# Design review: a minibinder against a Pontibacter DUF6438 protein

An arginine, long and positively charged, stood out among the serines and threonines on the strands of this binding site. It belonged to the target, a DUF6438 domain-containing protein from Pontibacter, whose neighbouring loops completed the site. All structures and binding effects here were predicted by computation, not measured in experiments.

Target sequence: MNGCNARQALSNSEAGQSNQPLLLFQKSPCLGTCPAYNATIYQDGSISFVEFKNALAQDTILFQLPEEELRQLKQELEKLKYKDLQNSYLSNWSDISTTSLTFYEDGKEVKQVRHEEGGPQRLVQFQEWLHKLIWQRAEEKKRPTY

Starting binder, 82 residues: MDDYLRFLAEKYYRHAEKRGLESPQEALNYLIREVERVPPGLSPEELEELRERFSEQAKAVLVREGGATAEEVEKLEYEPPQ

In silico complex, binder last:
């Protein structure tokens, strides 16, 4: 009997225990050397990161944003005004990397923005900042411990 | 992996639209050529596996986004240049 769905839904709606997505950040390959990955950022600041090399998924890396960086991310999301962005900013060239942002509210996707070039400065700055944050922490997790 | 190939199919479909490729066959061929061109260094066997898996996502995007029918795309096969 699956009558316990109400308890599960209530726990998720209380947000403090929910592992709901906040943001999906994806980068495609390019012609050349480009980071290519999926990063799912959850409401609690946990991140599930999968890099792709030669179209092959690498092992999932799990890590946590510190509380201050999670707070900053949520502030930056508000400043971005993502509902005012276009859904796509395409290059004339198909071999330019695409950065995709999928935004969630209450665990539901509400917007997706795909950017190759020509987007507003606030979008470009947000994407560059977020990439550096995610990439640095994923690289730290890859380092062997001696 | 299928989610990432779906992301790539959606990317290349937007470029197919921009180029005015209206035929489902032309669009499919374009999507597959693009996905095979960008991750260099795959062996022939790896490329064939990628093509098969990506073709499913490419056909799905032609239906979902491109207005093709499932019947139209079901019978399509990639046509290499020449």
């Amino acid at each position: 009997m699956n009558g316990c769905n109400a308890r599960q839904a209530l726990s998720n709606s209380e947000a403090g225990q929910s592992n709901q997505p906040l943001l999906l950040f994806q980068k495609s390959p390019c012609l050349g050397t480009c980071p290519a990955y999926n990063a799912t950022i959850y409401q609690d600041g946990s991140i599930s990161f999968v890099e792709f090399k030669n179209a092959l998924a690498q092992d999932t890396i799990l890590f946590q944003l510190p509380e201050e960086e999670l707070r900053q991310l949520k502030q930056e999301l508000e400043k971005l005004k993502y509902k005012d962005l276009q859904n796509s900013y395409l290059s004339n060239w198909s071999d330019i990397s695409t950065t995709s942002l999928t935004f969630y509210e209450d665990g539901k996707e509400v917007k997706q923005v795909r950017h190759e070039e020509g987007g507003p400065q606030r979008l470009v700055q947000f994407q560059e900042w977020l990439h550096k944050l995610i990439w640095q922490r994923a690289e730290e997790k890859k380092r062997p411990t001696y | 992996m299928d989610d990432y190939l779906r992301f790539l199919a959606e990317k290349y479909y937007r470029h197919a639209e921009k180029r005015g490729l209206e035929s489902p066959q032309e669009a499919l061929n374009y999507l597959i050529r693009e996905v095979e061109r960008v991750p260099p260094g795959l062996s022939p066997e790896e490329l064939e596996e990628l093509r098969e898996r990506f073709s499913e996502q490419a056909k799905a995007v032609l239906v979902r986004e491109g207005g093709a029918t499932a019947e139209e795309v079901e019978k399509l096969e990639y046509e290499p240049p020449q």

Each mutant was made from the baseline, the best design up to that point, and compared with it.

## The binder's loop and second helix

With P39N, in the loop after the binder's second helix, the modelled interaction got stronger. Proline had rested against target N54 and A55. Asparagine kept that packing and added a hydrogen bond to the A55 backbone, which proline cannot donate and which may explain the gain. Hydrogen bonds also appeared from the binder's G41 backbone to target N54 and from binder Y30 to target S94. P39N joined the baseline.

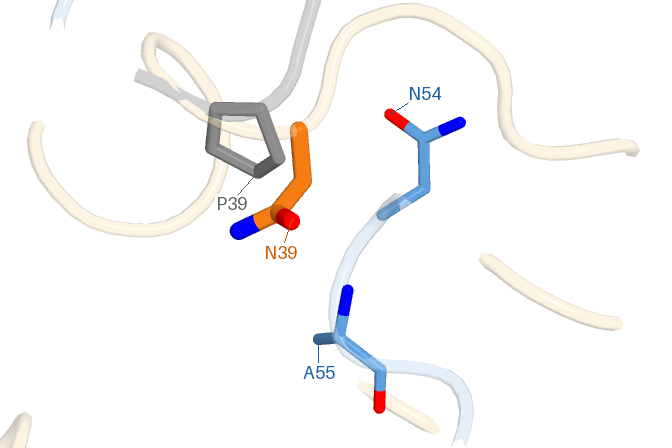
P39N beside target N54 and A55, with the old side chain in gray, the new one in orange and target residues in blue. Throughout, dashed lines are the polar contacts of just the one model drawn; the discussion ignores those that don't recur across predictions.

Y30F, on the second helix, outperformed the baseline in silico. Removing the hydroxyl ended the hydrogen bond to target S94 and left the ring only grazing that serine. The contacts did not explain the improvement. Y30F was carried forward.

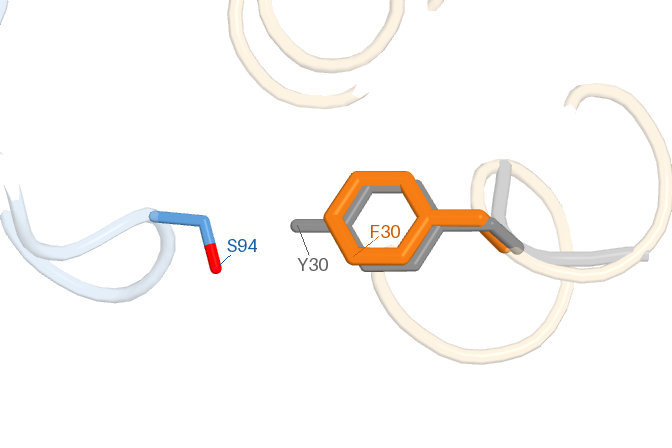
Y30F beside target S94.

## The helices against the target's strands and S94 loop

F7Y, on the first helix, was predicted to be harmful. Phenylalanine had lain across target Q26, K27, S28, T98 and S100. Tyrosine formed hydrogen bonds to S100 and the backbones of Q26 and T98, but stopped packing against K27 and T98. The salt bridges from binder E10 to target R114 and from binder K11 to target E116 also disappeared. Accommodating the hydroxyl may have shifted the helix, and F7 stayed.

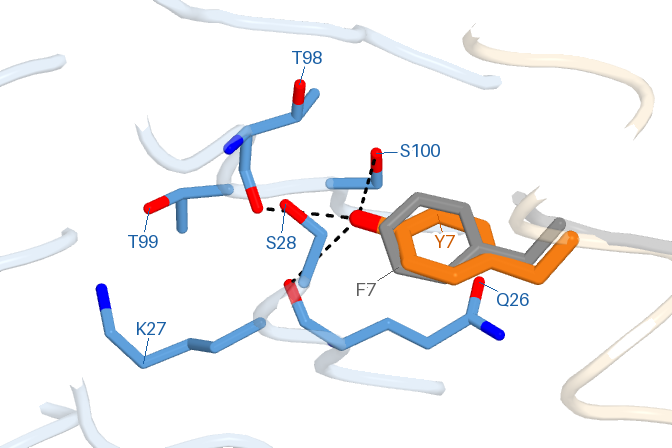
F7Y among target Q26, K27, S28, T98 and S100.

D3R, near the start of the first helix, left the modelled interaction about the same. Aspartate had only brushed target Q26, while the longer arginine lay against target L24. That packing apparently added little, and the baseline kept D3.

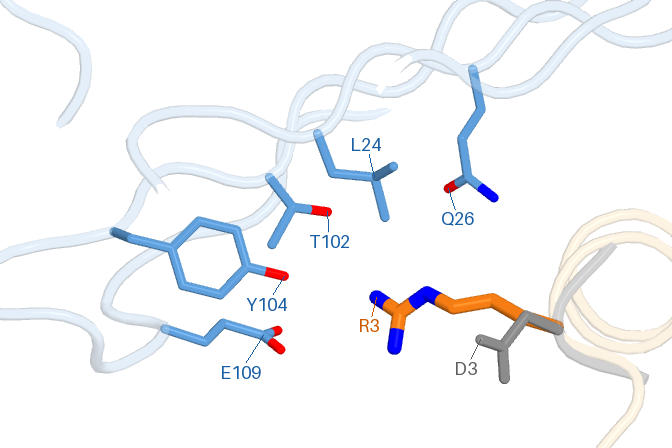
D3R with target L24, Q26, T102, Y104 and E109.

K11R, midway along the first helix, underperformed badly in silico. Lysine had hydrogen-bonded to target T98 and the I96 backbone, packed against T98 and formed a salt bridge with target E116. The mutant could not be placed on the target with confidence, so its contacts were unknown. Since the charge was unchanged, the broad guanidinium group may have been a poor fit where lysine's compact tip had sat. K11 remained.

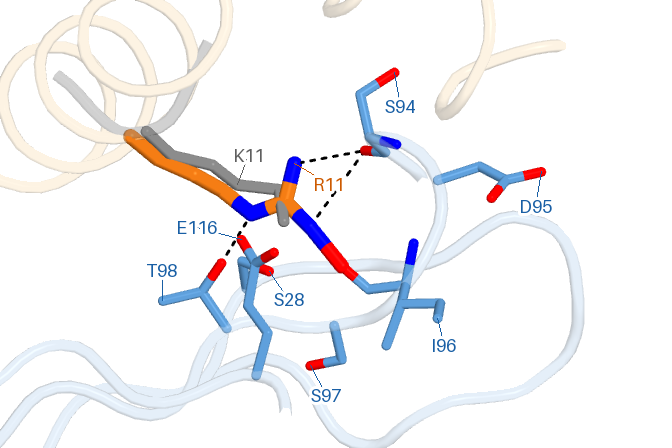
K11R with target S94, I96, T98 and E116.

The modelled interaction got much weaker with H15N, a helical turn further on. Histidine had fitted against target L90, S94 and E116 and hydrogen-bonded to E116, whereas asparagine touched only S94. Binder K18 also lost its packing with target L90, though it gained a hydrogen bond to the target's S91 backbone. The smaller amide probably could not span the same surface as the ring, and the mutation was dropped.

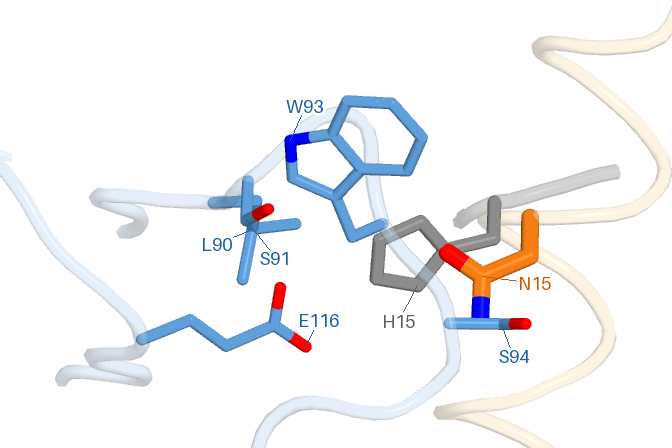
H15N near target L90, S94 and E116.

F7S and H15F together were predicted to be very harmful. Serine made no lasting target contact in place of the broad packing of binder F7. Phenylalanine at position 15 lay against target N92, W93 and S94, without histidine's L90 contact or hydrogen bond to E116. Either mutation could have contributed, and neither was kept.

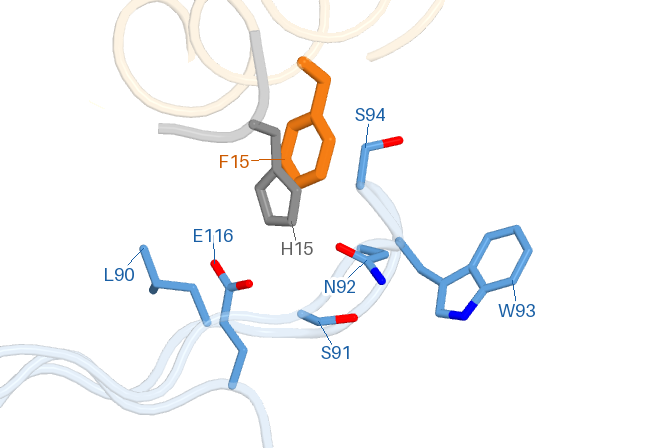
H15F, from the F7S and H15F mutant, with target L90, N92, W93, S94 and E116.

The mutant combining E10W and H15S underperformed in silico. Tryptophan exchanged the salt bridge to target R114 for packing against R114 and L90, while serine retained only a glancing contact with target S94. The predicted loss was smaller than with H15N, perhaps because tryptophan covered some of the surface histidine had left, but the two mutations were not separated. The baseline was unchanged.

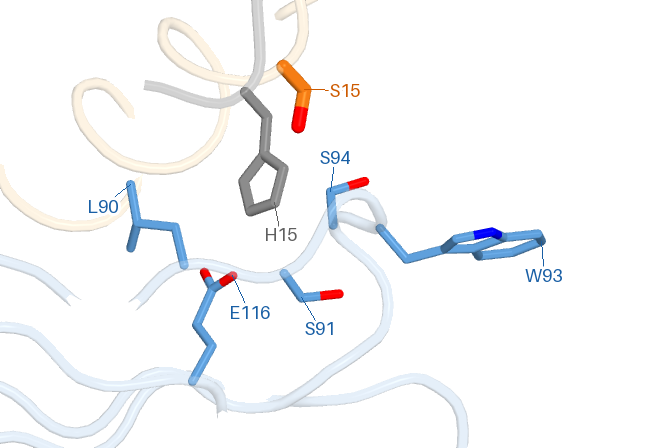
H15S, from the E10W and H15S mutant, with target L90, S94 and E116.

E34N, on the second helix, was predicted to be harmless but brought no gain. Asparagine preserved glutamate's hydrogen bond to target S94, and binder Y12 came to rest against the same serine. This suggested that the contact did not need a negative charge. E34 was retained.

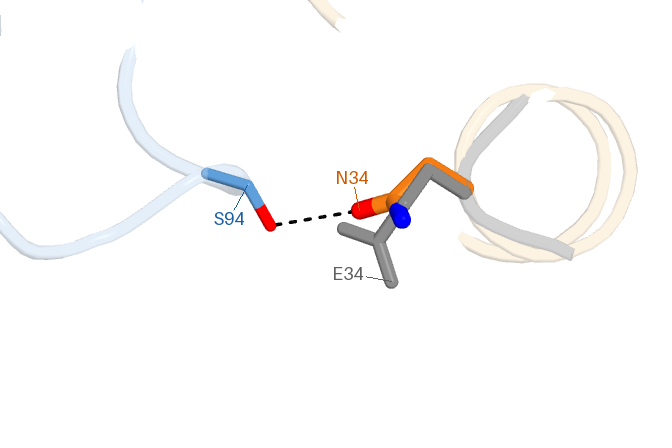
E34N beside target S94.

F7M made the modelled interaction weaker. Methionine reached target Q26 and S28 but lost the ring's packing with K27, T98 and S100, and binder L8 lost contact with target P29. A flexible hydrophobic chain seemed a poor substitute for a flat ring on this surface, so F7 stayed.

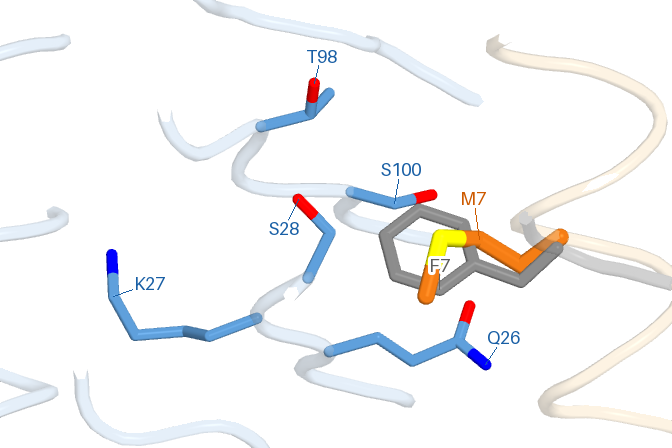
F7M among target Q26, K27, S28, T98 and S100.

## The charged residues on and beside the target's strands

R14D, on the first helix, was predicted to be helpful. The binder's arginine had packed against target L90 while holding its positive charge close to target R114. Aspartate kept the L90 contact, formed a salt bridge with R114 and hydrogen-bonded to target S88. Turning repulsion into attraction was the likely reason for the gain, and R14D entered the baseline.

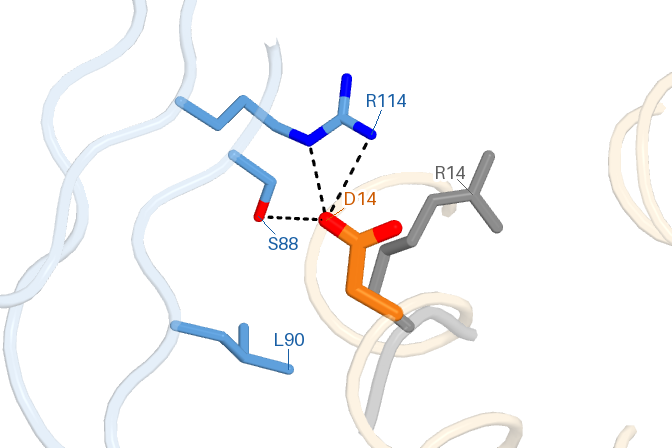
R14D with target S88, L90 and R114.

D3R paired with L50F, on the third helix, outperformed the baseline in silico. Binder D3 had made a backbone hydrogen bond to target Q26. Arginine instead lay against target L24, hydrogen-bonded to T102 and formed a salt bridge with E109. Phenylalanine at position 50 touched target A55, as leucine had, while binder V38 and L42 gained packing with target L31 and L56, respectively. D3R alone had been neutral on an earlier baseline and L50F was never tested alone, so neither could take the credit. Both were carried forward.

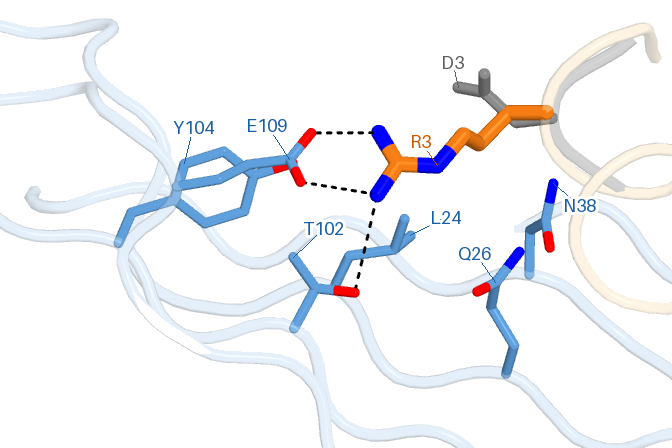
D3R, from the D3R and L50F mutant, with target L24, Q26, T102 and E109.

With F7T and K11D, the modelled interaction got far weaker. Threonine's contacts were confined to target Q26. Aspartate still touched target T98 and found a salt bridge with target R114, but gave up lysine's bonds to I96, T98 and E116. Binder Y4 also lost its contacts with target K27, Y37 and N38, suggesting that the disturbance spread along the helix. The pair was discarded with its separate effects unresolved.

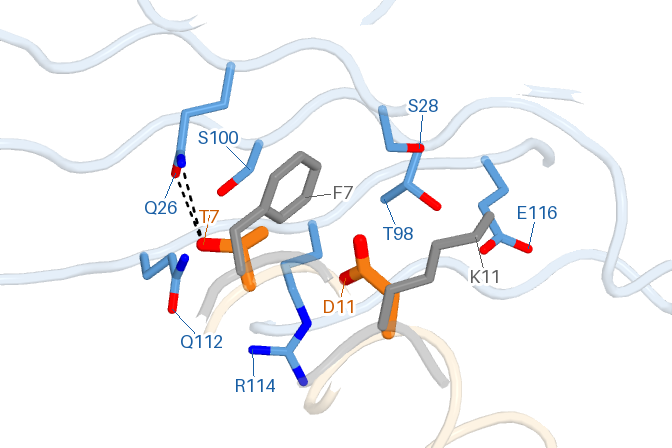
F7T and K11D with target Q26, T98, R114 and E116.

The combination of E10T and E34L was predicted to be harmful. Threonine still touched target R114 but lost glutamate's salt bridge to it and hydrogen bond to target Q112. Leucine replaced the hydrogen bond to target S94 with simple packing. Both mutations removed polar interactions, so either could have been responsible, and both glutamates stayed.

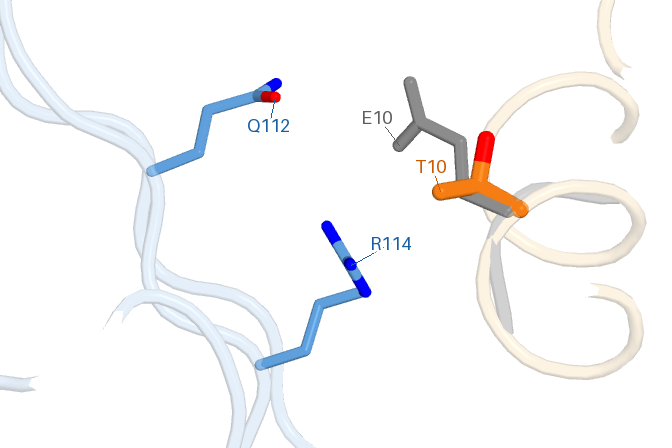
E10T, from the E10T and E34L mutant, with target Q112 and R114.

## The surface around target P29, F52 and A55

L8F, on the first helix, underperformed in silico. Phenylalanine met target S28 and P29 just as leucine had, and new packing appeared between binder Y4 and target A36 and between binder R37 and target L31. These contacts did not account for the loss, although the ring may have been too bulky. L8 was kept.

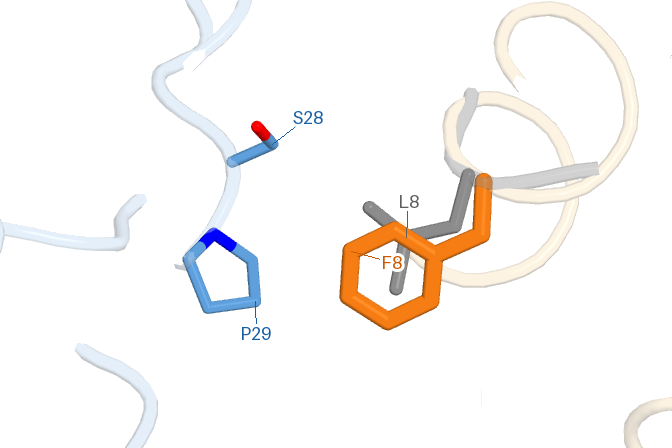
L8F against target S28 and P29.

Y4F, a turn earlier, performed about as well as the baseline in silico. It lost the hydrogen bond to the target's K27 backbone, kept its packing against target N38 and F52, and touched A36 in place of Y37. The hydroxyl therefore appeared dispensable, but with no gain the baseline retained Y4.

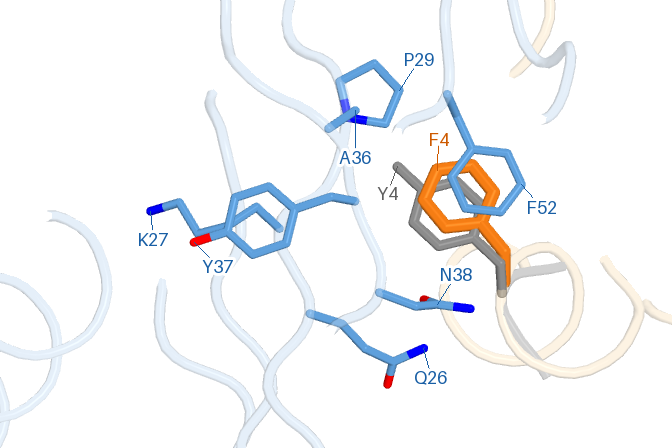
Y4F with target K27, A36, Y37, N38 and F52.

F50Y, on the third helix, was predicted to be harmless, with no clear benefit. Either ring rested against target A55, which binder L42 also touched in the mutant. The added hydroxyl found no hydrogen-bond partner on the target, and F50 remained.

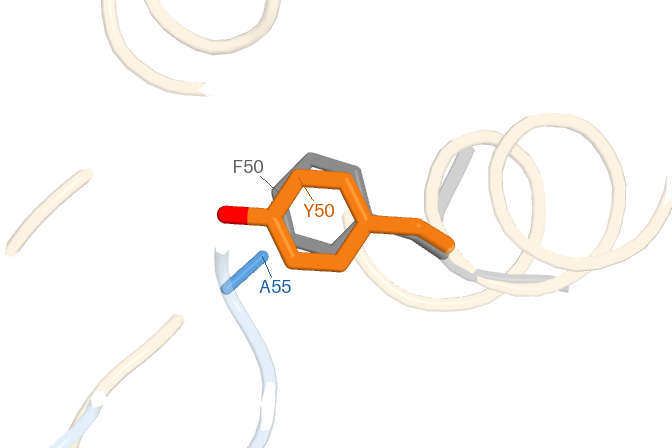
F50Y beside target A55.

## The interface as a whole

The best design overall was the baseline reached with D3R and L50F, which also carried P39N, Y30F and R14D. It far outperformed the starting binder in silico, and its interface was predicted with confidence.

Final binder: MDRYLRFLAEKYYDHAEKRGLESPQEALNFLIREVERVNPGLSPEELEEFRERFSEQAKAVLVREGGATAEEVEKLEYEPPQ

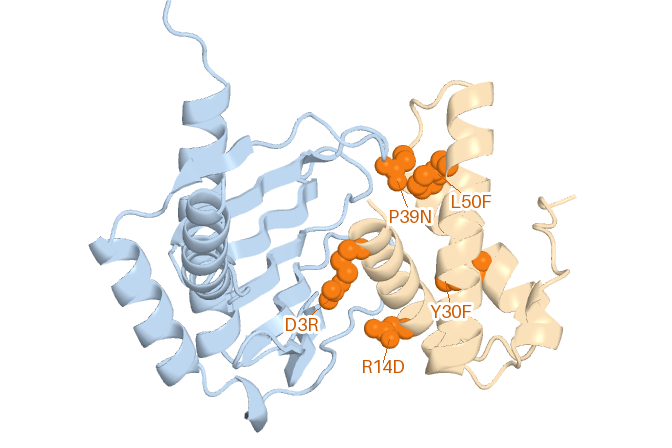
The final complex, with the target in pale blue, the binder in pale orange and side chains that differ from the start as orange spheres.

The predictions favored an interface carried by the binder's first helix. Its core was a phenylalanine at 7 lying across the target's strands, a lysine at 11 reaching target I96, T98 and E116, and a histidine at 15 joining target L90, S94 and E116. Leucine suited position 8, beside target P29. Acidic side chains were favored opposite target R114, directly shown at binder position 14 and less certain at 10, which changed only in double mutants.

Around that core, the predictions favored asparagine at binder position 39, bonded to the target's A55 backbone, and phenylalanine at 30, for reasons the contacts left open. Arginine at 3 and phenylalanine at 50 were supported as a pair. Positions 4 and 50 accepted either phenylalanine or tyrosine, and 34 accepted glutamate or asparagine.

The predictions argued against a positive charge facing target R114, a phenylalanine at binder position 8, and every replacement tested at 7, 11 or 15, including ones as conservative as F7Y and K11R.